The target is the sulfurtransferase complex subunit TusB from Photobacterium.

Target sequence: MLHIFTRSPFQSQAFSDAAAIISKNDSILLIQDAVIAATVEKSPIFQFHDAGVKIYLLAEDIVARGLQGKLRVDVNVVDYKGFVGLTVDNEAQMKWA

Starting nanobody, numbered sequentially rather than by an antibody scheme: QVQLQESGGGLEQPGGSLRLSCATSGVISGFFFVGWYRQAPGKQRELVATFFSDGTTYYADFVEGRFTISRDNAKNTVYLQMNGLRPEDTAVYYCHANLRRDDTGFFKNYWGQGTQVTVSS

Predicted structure:
């Protein structure tokens, strides 16, 4: 399953809520304000990264927010084509508001 | 049950135009994106264009400004306006939608049956 986050960890508890549901075989995609989660020191995505969950991030949303060079987690950066490809590769997606 | 219905394909001359439609039928609570893939004989399916729920659009490089994707919110229908058609645009065009059926937050992929676009040489 692909889990898609759209909101900042400072504005939402979505990452904490998802922790009980996300499994090691799932993937995470950060878009919109959620890309901020990859730029902060005590990010809730570290637990998923450390557990080996594949984490993807939309490059266009990093650029739009001026966050180039600010990534603190080794994540897979994708463009819009890669984003749509991830949804094709997974049978279902969960969008966390 | 949710279904996607493509229409608007057909035979056209080089430089001509076609407008593809993808209508969503059935009960849905929202969409994440709706777009188009194409598949030519002997080739892999490739992304053409995508319309996202926030109004953002994506086009593959080979589109080169010739196609425009748009949505009629009232009709739950997405359009692909195809101008400047070339023989290499000949393919089956598939509607692809990522739709939510209820308020659980789950989205699923849906595919249309495909509509043939043929551009004569």
């Amino acid at each position: 399953m692909l889990h898609i986050f759209t909101r900042s960890p400072f504005q939402s508890q979505a990452f904490s809520d998802a922790a009980a549901i996300i499994s090691k075989n799932d993937s995470i995609l950060l878009i919109q304000d959620a890309v901020i989660a990859a730029t902060v020191e005590k990010s809730p995505i570290f637990q998923f990264h450390d557990a080996g969950v594949k984490i993807y991030l939309l490059a266009e949303d990093i650029v739009a927010r001026g966050l180039q060079g600010k990534l603190r987690v080794d994540v897979n950066v994708v463009d819009y084509k890669g984003f749509v490809g991830l949804t094709v590769d997974n049978e279902a997606q969960m969008k966390w508001a | 049950q949710v279904q996607l219905q493509e229409s608007g394909g057909g035979l056209e001359q080089p430089g001509g135009s076609l407008r593809l439609s993808c209508a969503t039928s059935g009960v849905i609570s929202g969409f994440f994106f709706v777009g188009w893939y194409r598949q030519a004989p002997g080739k892999q399916r490739e992304l053409v264009a995508t319309f996202f729920s926030d109004g953002t659009t994506y086009y593959a490089d080979f589109v080169e400004g010739r196609f425009t994707i748009s949505r009629d919110n009232a009709k739950n229908t997405v359009y692909l306006q195809m101008n400047g058609l070339r023989p290499e645009d000949t393919a089956v065009y598939y509607c692809h939608a990522n739709l939510r059926r209820d308020d659980t937050g789950f989205f699923k992929n849906y595919w249309g049956q495909g509509t043939q676009v043929t551009v004569s040489s």

All structures and binding changes described here are computational predictions, unconfirmed by measurement.

The first variant carries Tyr58→Phe in the binder's CDR2, where the tyrosine packs against the target's Tyr80 and Lys81. With this mutation, the complex is predicted to be about as stable as before, and the starting sequence remains the working design. Phenylalanine keeps both contacts, suggesting that the hydroxyl contributes little.

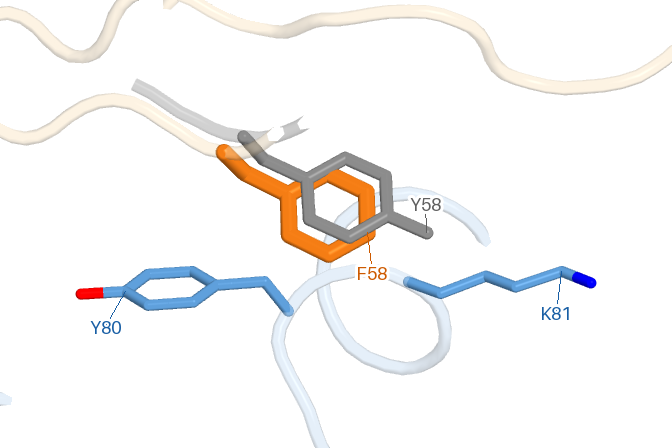
Tyr58→Phe beside target Tyr80 and Lys81, with the old side chain in gray, the new one in orange and target residues in blue. In every panel, a dashed line is a polar contact in that particular model; the text counts only contacts that most of the models share.

Phe33→Thr replaces a CDR1 ring that rests on the target's helical Val84 and Thr87. For this variant, predicted binding strength shrinks sharply. No reliable bound arrangement emerges, perhaps because the small, polar threonine cannot cover this largely nonpolar patch.

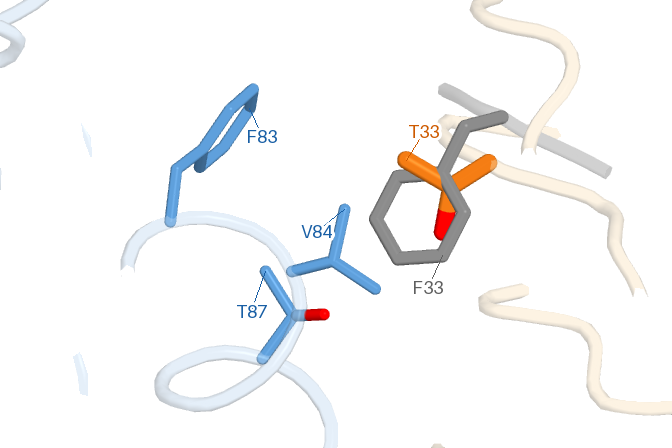
Phe33→Thr with target Phe83, Val84 and Thr87.

Phe106→Tyr adds a hydroxyl to a CDR3 ring lying against the target's Met1 and Met94. It likely makes the binder neither tighter nor looser and is not retained. Tyrosine meets the same methionines, whose flexible side chains appear to suit either ring.

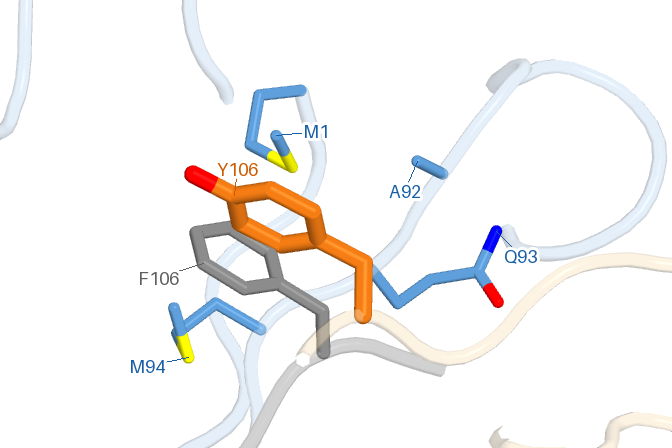
Phe106→Tyr with target Met1, Ala92, Gln93 and Met94.

His96→Gly removes a CDR3 side chain that only grazes the target's Val84, Thr87 and Val88. The model estimates little change in binding, and the working design stays the same. Glycine makes no lasting contact. Elsewhere, binder Phe33, Asp54 and Thr104 gain contacts with target Phe83, Tyr80 and Trp96, respectively, while binder Phe32, Leu47 and Thr50 lose theirs with target Ile4, Lys81 and Val84. These shifts may cancel out.

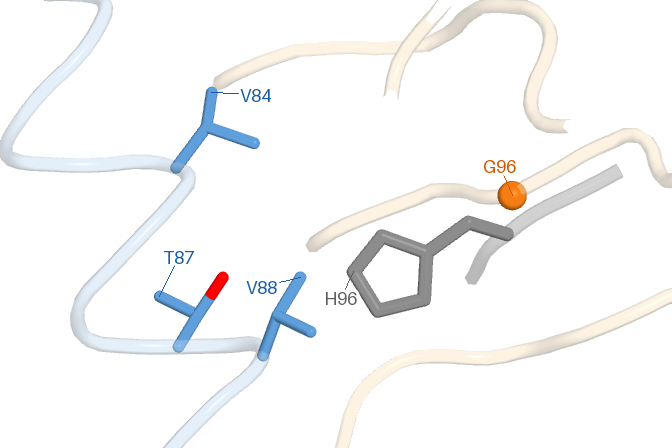
His96→Gly with target Val84, Thr87 and Val88.

Asn109→Thr alters a CDR3 residue that hydrogen-bonds to the target backbone at Thr87 and Asn90. Assuming the binder acquires it, the complex is expected to be far less stable. The model cannot place this variant with confidence. Threonine is polar, but its short, branched side chain probably cannot reproduce the amide's bonds.

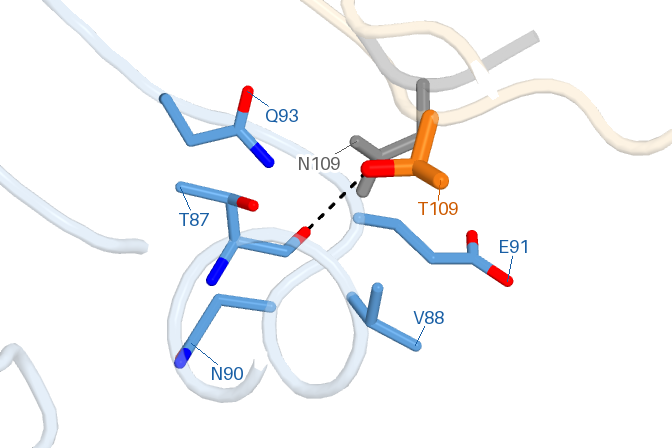
Asn109→Thr with target Thr87, Val88, Asn90, Glu91 and Gln93.

Asn98→Pro and Asn109→Asp together replace the CDR3 asparagines that hydrogen-bond, respectively, to the target's Gln93 and to its backbone at Thr87 and Asn90. Computed binding strength falls steeply, with no dependable binding mode. Proline restricts the loop and cannot donate a hydrogen bond, while aspartate lacks the amide's donor group. Either or both could be responsible.

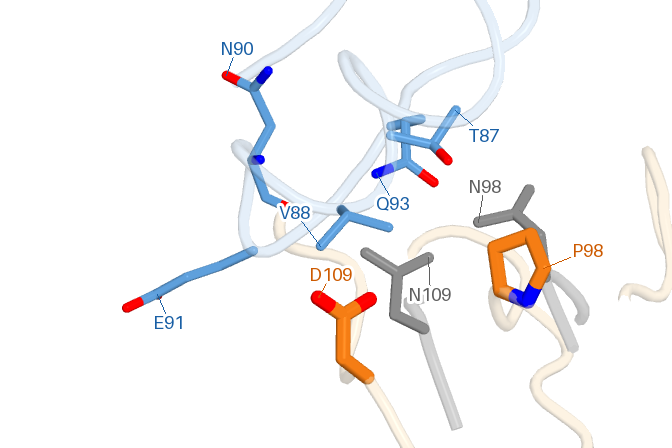
Asn98→Pro and Asn109→Asp, laid onto the earlier design's pose, with target Thr87, Val88, Asn90, Glu91 and Gln93.

Asn109→Ile puts a hydrocarbon in place of the amide bonded to the target backbone at Thr87 and Asn90. It likely yields a looser binder than the working design. The bound geometry is uncertain, but an isoleucine side chain forms no hydrogen bonds and would presumably leave those backbone groups unpartnered.

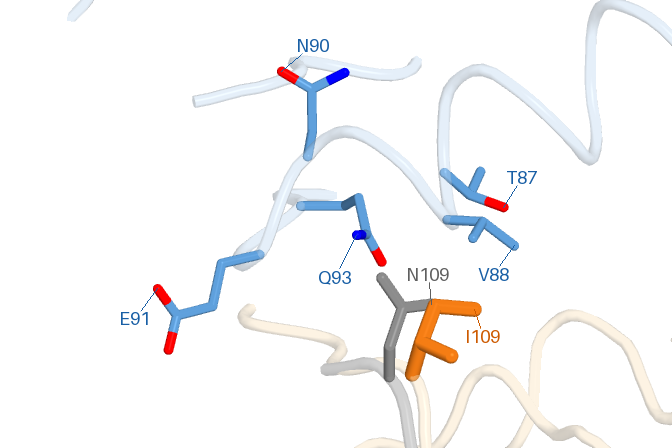
Asn109→Ile with target Thr87, Val88, Asn90, Glu91 and Gln93.

Asp54→Gly, in CDR2, is combined with His96→Tyr. The aspartate brushes the target's Gln32, and the histidine sits loosely by its Val84, Thr87 and Val88. The model estimates that the pair diminishes binding. Glycine has no steady partner, whereas tyrosine packs against both valines and hydrogen-bonds to Thr87. These added contacts do not explain the decline, and neither mutation can be singled out.

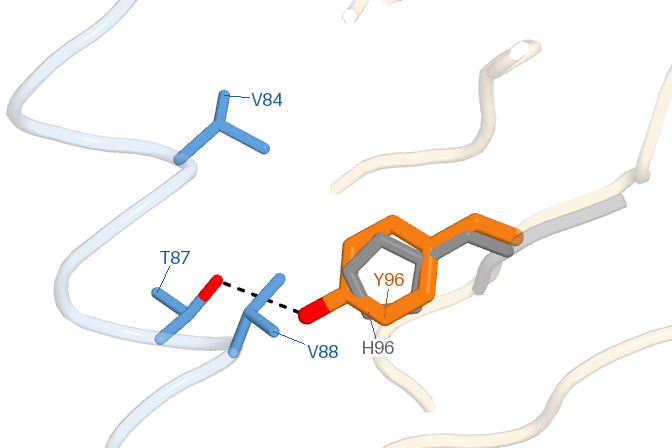
His96→Tyr with target Val84, Thr87 and Val88.

His96→Met introduces a flexible, nonpolar chain where histidine lightly touches the target's Val84, Thr87 and Val88. The resulting complex is predicted to be much less stable, and no convincing pose is found. Since glycine is tolerated, a poor fit of methionine is more plausible than the loss of an essential histidine contact.

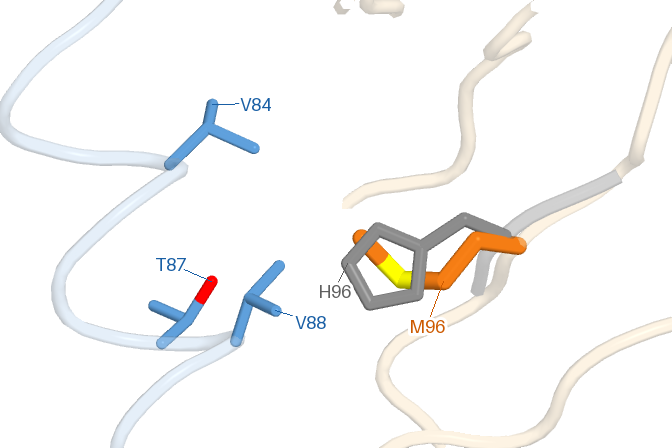
His96→Met with target Val84, Thr87 and Val88.

Tyr58→Asp exchanges the ring lying on the target's Tyr80 and Lys81 for a short carboxylate. Predicted binding strength drops greatly, and the binder has no well-defined placement. Although aspartate could in principle pair with the lysine, the tolerance of phenylalanine suggests that this site depends on broad ring packing.

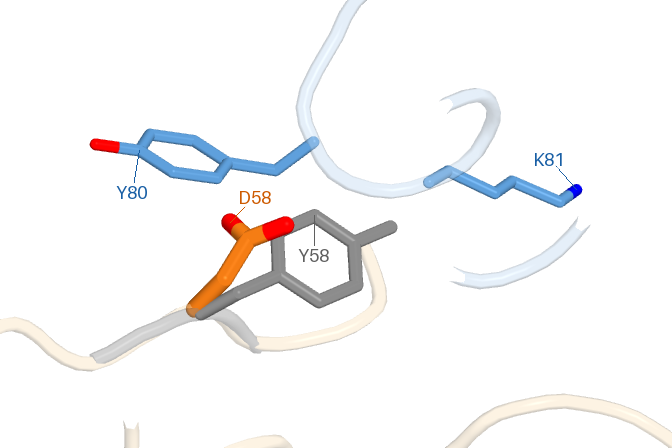
Tyr58→Asp, laid onto the earlier design's pose, with target Tyr80 and Lys81.

Gly105→Trp adds a large side chain in CDR3, where glycine skims the target's strand at Gln93, Met94 and Lys95. It likely makes a tighter binder, and this variant becomes the working design. Tryptophan packs on target Met94, and binder Phe107 gains packing against target Gln93. Binder Phe32, Asn109 and Trp111 lose their respective contacts with target Ile31, Asn90 and Val88. Fuller coverage of the strand may outweigh these losses.

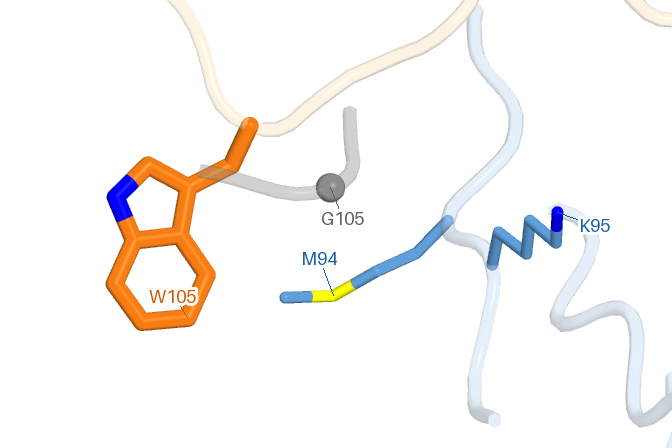
Gly105→Trp with target Met94 and Lys95.

Asn109→Asp is now made alone, replacing the amide that bonds to the target's Thr87 backbone. The model estimates weaker binding than for the working design. Aspartate packs against and hydrogen-bonds to Thr87, but its backbone bond is to Val88 instead. The changed bonding, or the cost of partly burying a charge, may account for the result.

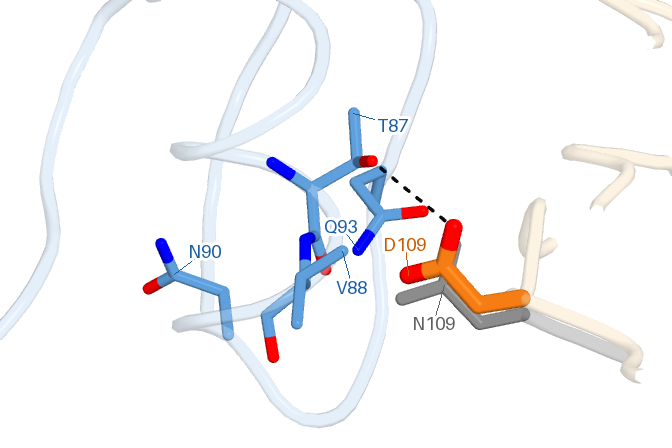
Asn109→Asp with target Thr87, Val88, Asn90 and Gln93.

His96→Leu places a branched, nonpolar residue at the position that grazes the target's Val84, Thr87 and Val88. Assuming this mutation, the modelled complex is less stable. Leucine makes only marginal contact with the valines. Binder Trp111 regains target Val88, while binder Phe107 stops packing on target Gln93. As with methionine, extra hydrophobicity here seems not to produce a useful fit.

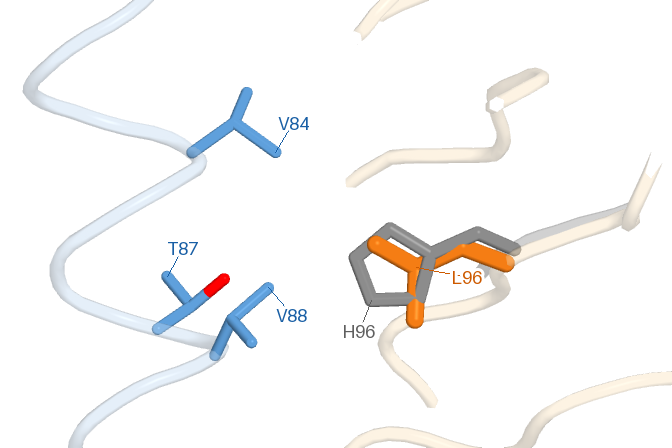
His96→Leu with target Val84, Thr87 and Val88.

Tyr58→Trp and Phe107→Tyr modify two aromatic residues. Tyr58 lies on the target's Tyr80 and Lys81, while Phe107, in CDR3, packs on its Gln93 and Lys95 and forms a backbone-to-backbone hydrogen bond with Gln93. Predicted binding strength grows, and both mutations enter the working design. All these contacts persist. A broader ring at 58 or a hydroxyl near polar side chains at 107 could help, but their contributions cannot be separated.

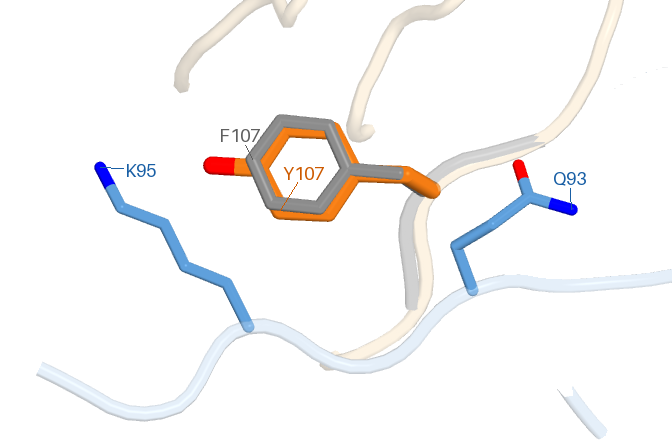
Phe107→Tyr with target Gln93 and Lys95.

Phe52→Val shortens a CDR2 side chain that spans the target's Tyr80, Phe83 and Val84. Binding is likely neither tighter nor looser, so the working design keeps phenylalanine. Valine reaches only Tyr80, and binder Leu47 and Tyr107 lose packing on target Lys81 and Gln93, respectively. In possible compensation, binder Phe33 picks up target Phe83, and binder Asp54 packs against and hydrogen-bonds to target Tyr80.

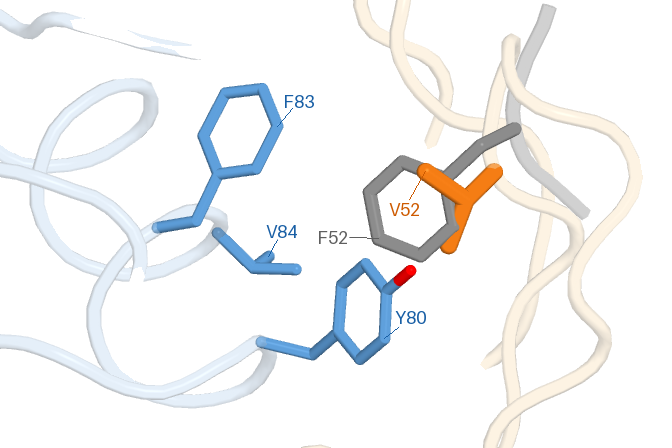
Phe52→Val with target Tyr80, Phe83 and Val84.

Phe32→Asp introduces a charge in CDR1, where the ring contacts the target's Ile4, Phe83 and Lys95. The model estimates that this reduces binding. Aspartate forms a salt bridge with Lys95 but gives up the nonpolar packing. Binder Asn109 also regains the target's Asn90 backbone, and binder Tyr107 loses packing on target Gln93. The ion pair apparently cannot replace the ring's hydrophobic contacts.

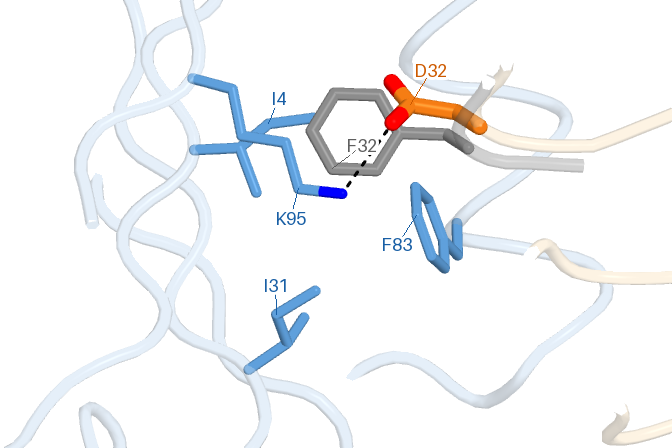
Phe32→Asp with target Ile4, Ile31, Phe83 and Lys95.

Lys108→Trp and Asn109→Met change adjacent CDR3 residues. The lysine packs on the target's Ala92, and the asparagine now hydrogen-bonds to both the backbone and side chain of its Thr87. With both mutations, the complex is expected to be far less stable, and no trustworthy pose is obtained. Loss of the amide would fit the other results at 109, although the tryptophan may also contribute.

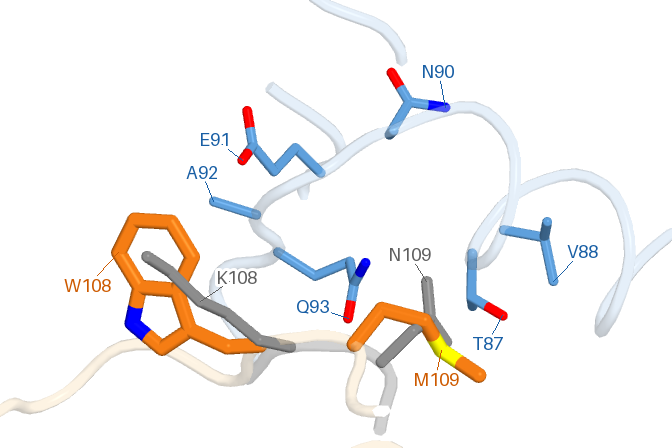
Lys108→Trp and Asn109→Met with target Thr87, Val88, Asn90, Glu91, Ala92 and Gln93.

Phe52→Met substitutes a flexible chain for the ring covering the target's Tyr80, Phe83 and Val84. For this variant, computed binding strength declines. Methionine retains only Tyr80, and binder Leu47 loses target Lys81, although binder Phe33, His96 and Asn109 gain contacts with target Phe83, Val88 and Asn90, respectively. Valine covers just as little without a penalty, so the difference may lie in the Asp54 contacts seen with valine but absent here.

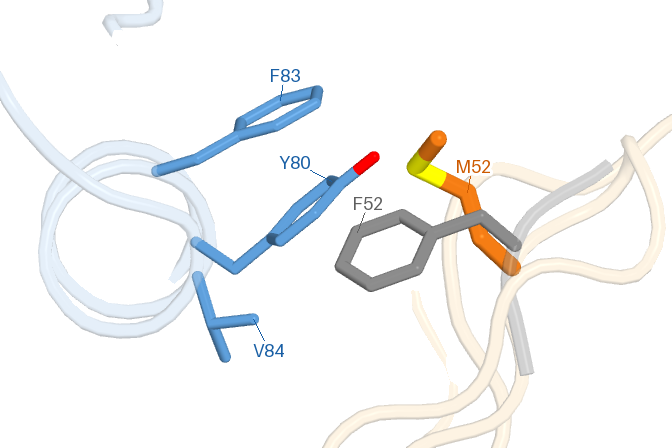
Phe52→Met with target Tyr80, Phe83 and Val84.

Phe52→Trp enlarges the ring that meets the target's Tyr80, Phe83 and Val84. It likely makes the binder tighter and is adopted into the working design. Tryptophan keeps all three partners, and its wider face plausibly covers this aromatic and aliphatic patch more completely.

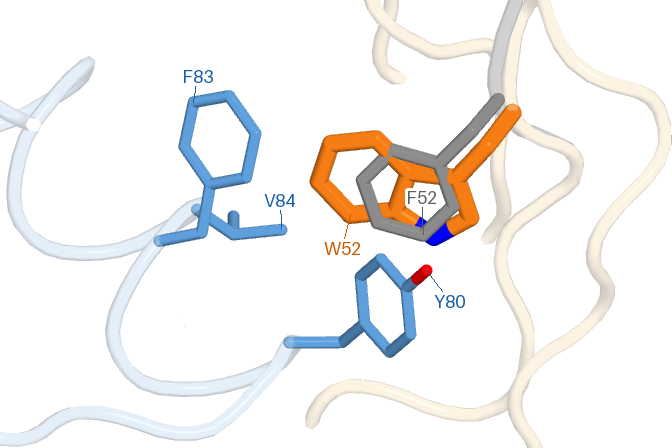
Phe52→Trp with target Tyr80, Phe83 and Val84.

The best design overall therefore carries Phe52→Trp, Tyr58→Trp, Gly105→Trp and Phe107→Tyr. It has a confidently modelled interface and is predicted to bind far better than the starting nanobody.

Final sequence: QVQLQESGGGLEQPGGSLRLSCATSGVISGFFFVGWYRQAPGKQRELVATFWSDGTTWYADFVEGRFTISRDNAKNTVYLQMNGLRPEDTAVYYCHANLRRDDTWFYKNYWGQGTQVTVSS

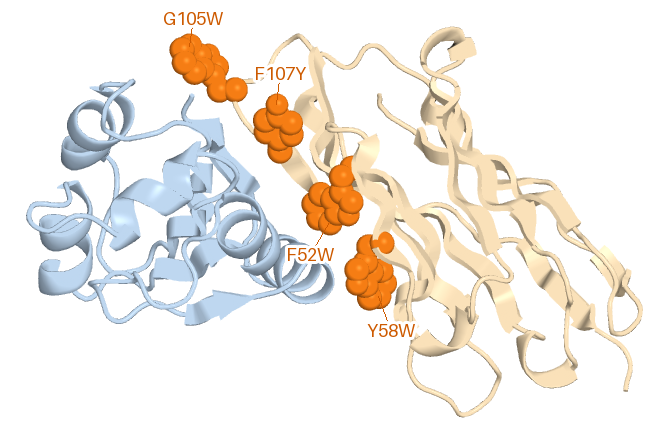
The whole final complex, with the target in pale blue, the binder in pale orange and side chains that differ from the start as orange spheres.

Against the target's helical surface, from Tyr80 to Thr87, the predictions favor aromatic side chains: phenylalanine at binder positions 32 and 33, tryptophan at 52, and a ring at 58. Along the target's strand from Ala92 to Lys95, they favor rings at binder positions 106 and 107, with the backbone bond from 107 to target Gln93 preserved. Tryptophan is also favored at 105, although its contact with target Met94 is not a steady feature of the final model.

The preferred polar anchor is binder Asn109, bonded to target Thr87, as every variant that replaces it is predicted to bind worse. Binder Asn98 also keeps its bond to target Gln93, though its role is not tested alone. The predictions argue against aspartate at 32 or 58, even beside a target lysine, and against threonine at 33, methionine at 52, and methionine or leucine at 96, where histidine or glycine suffices.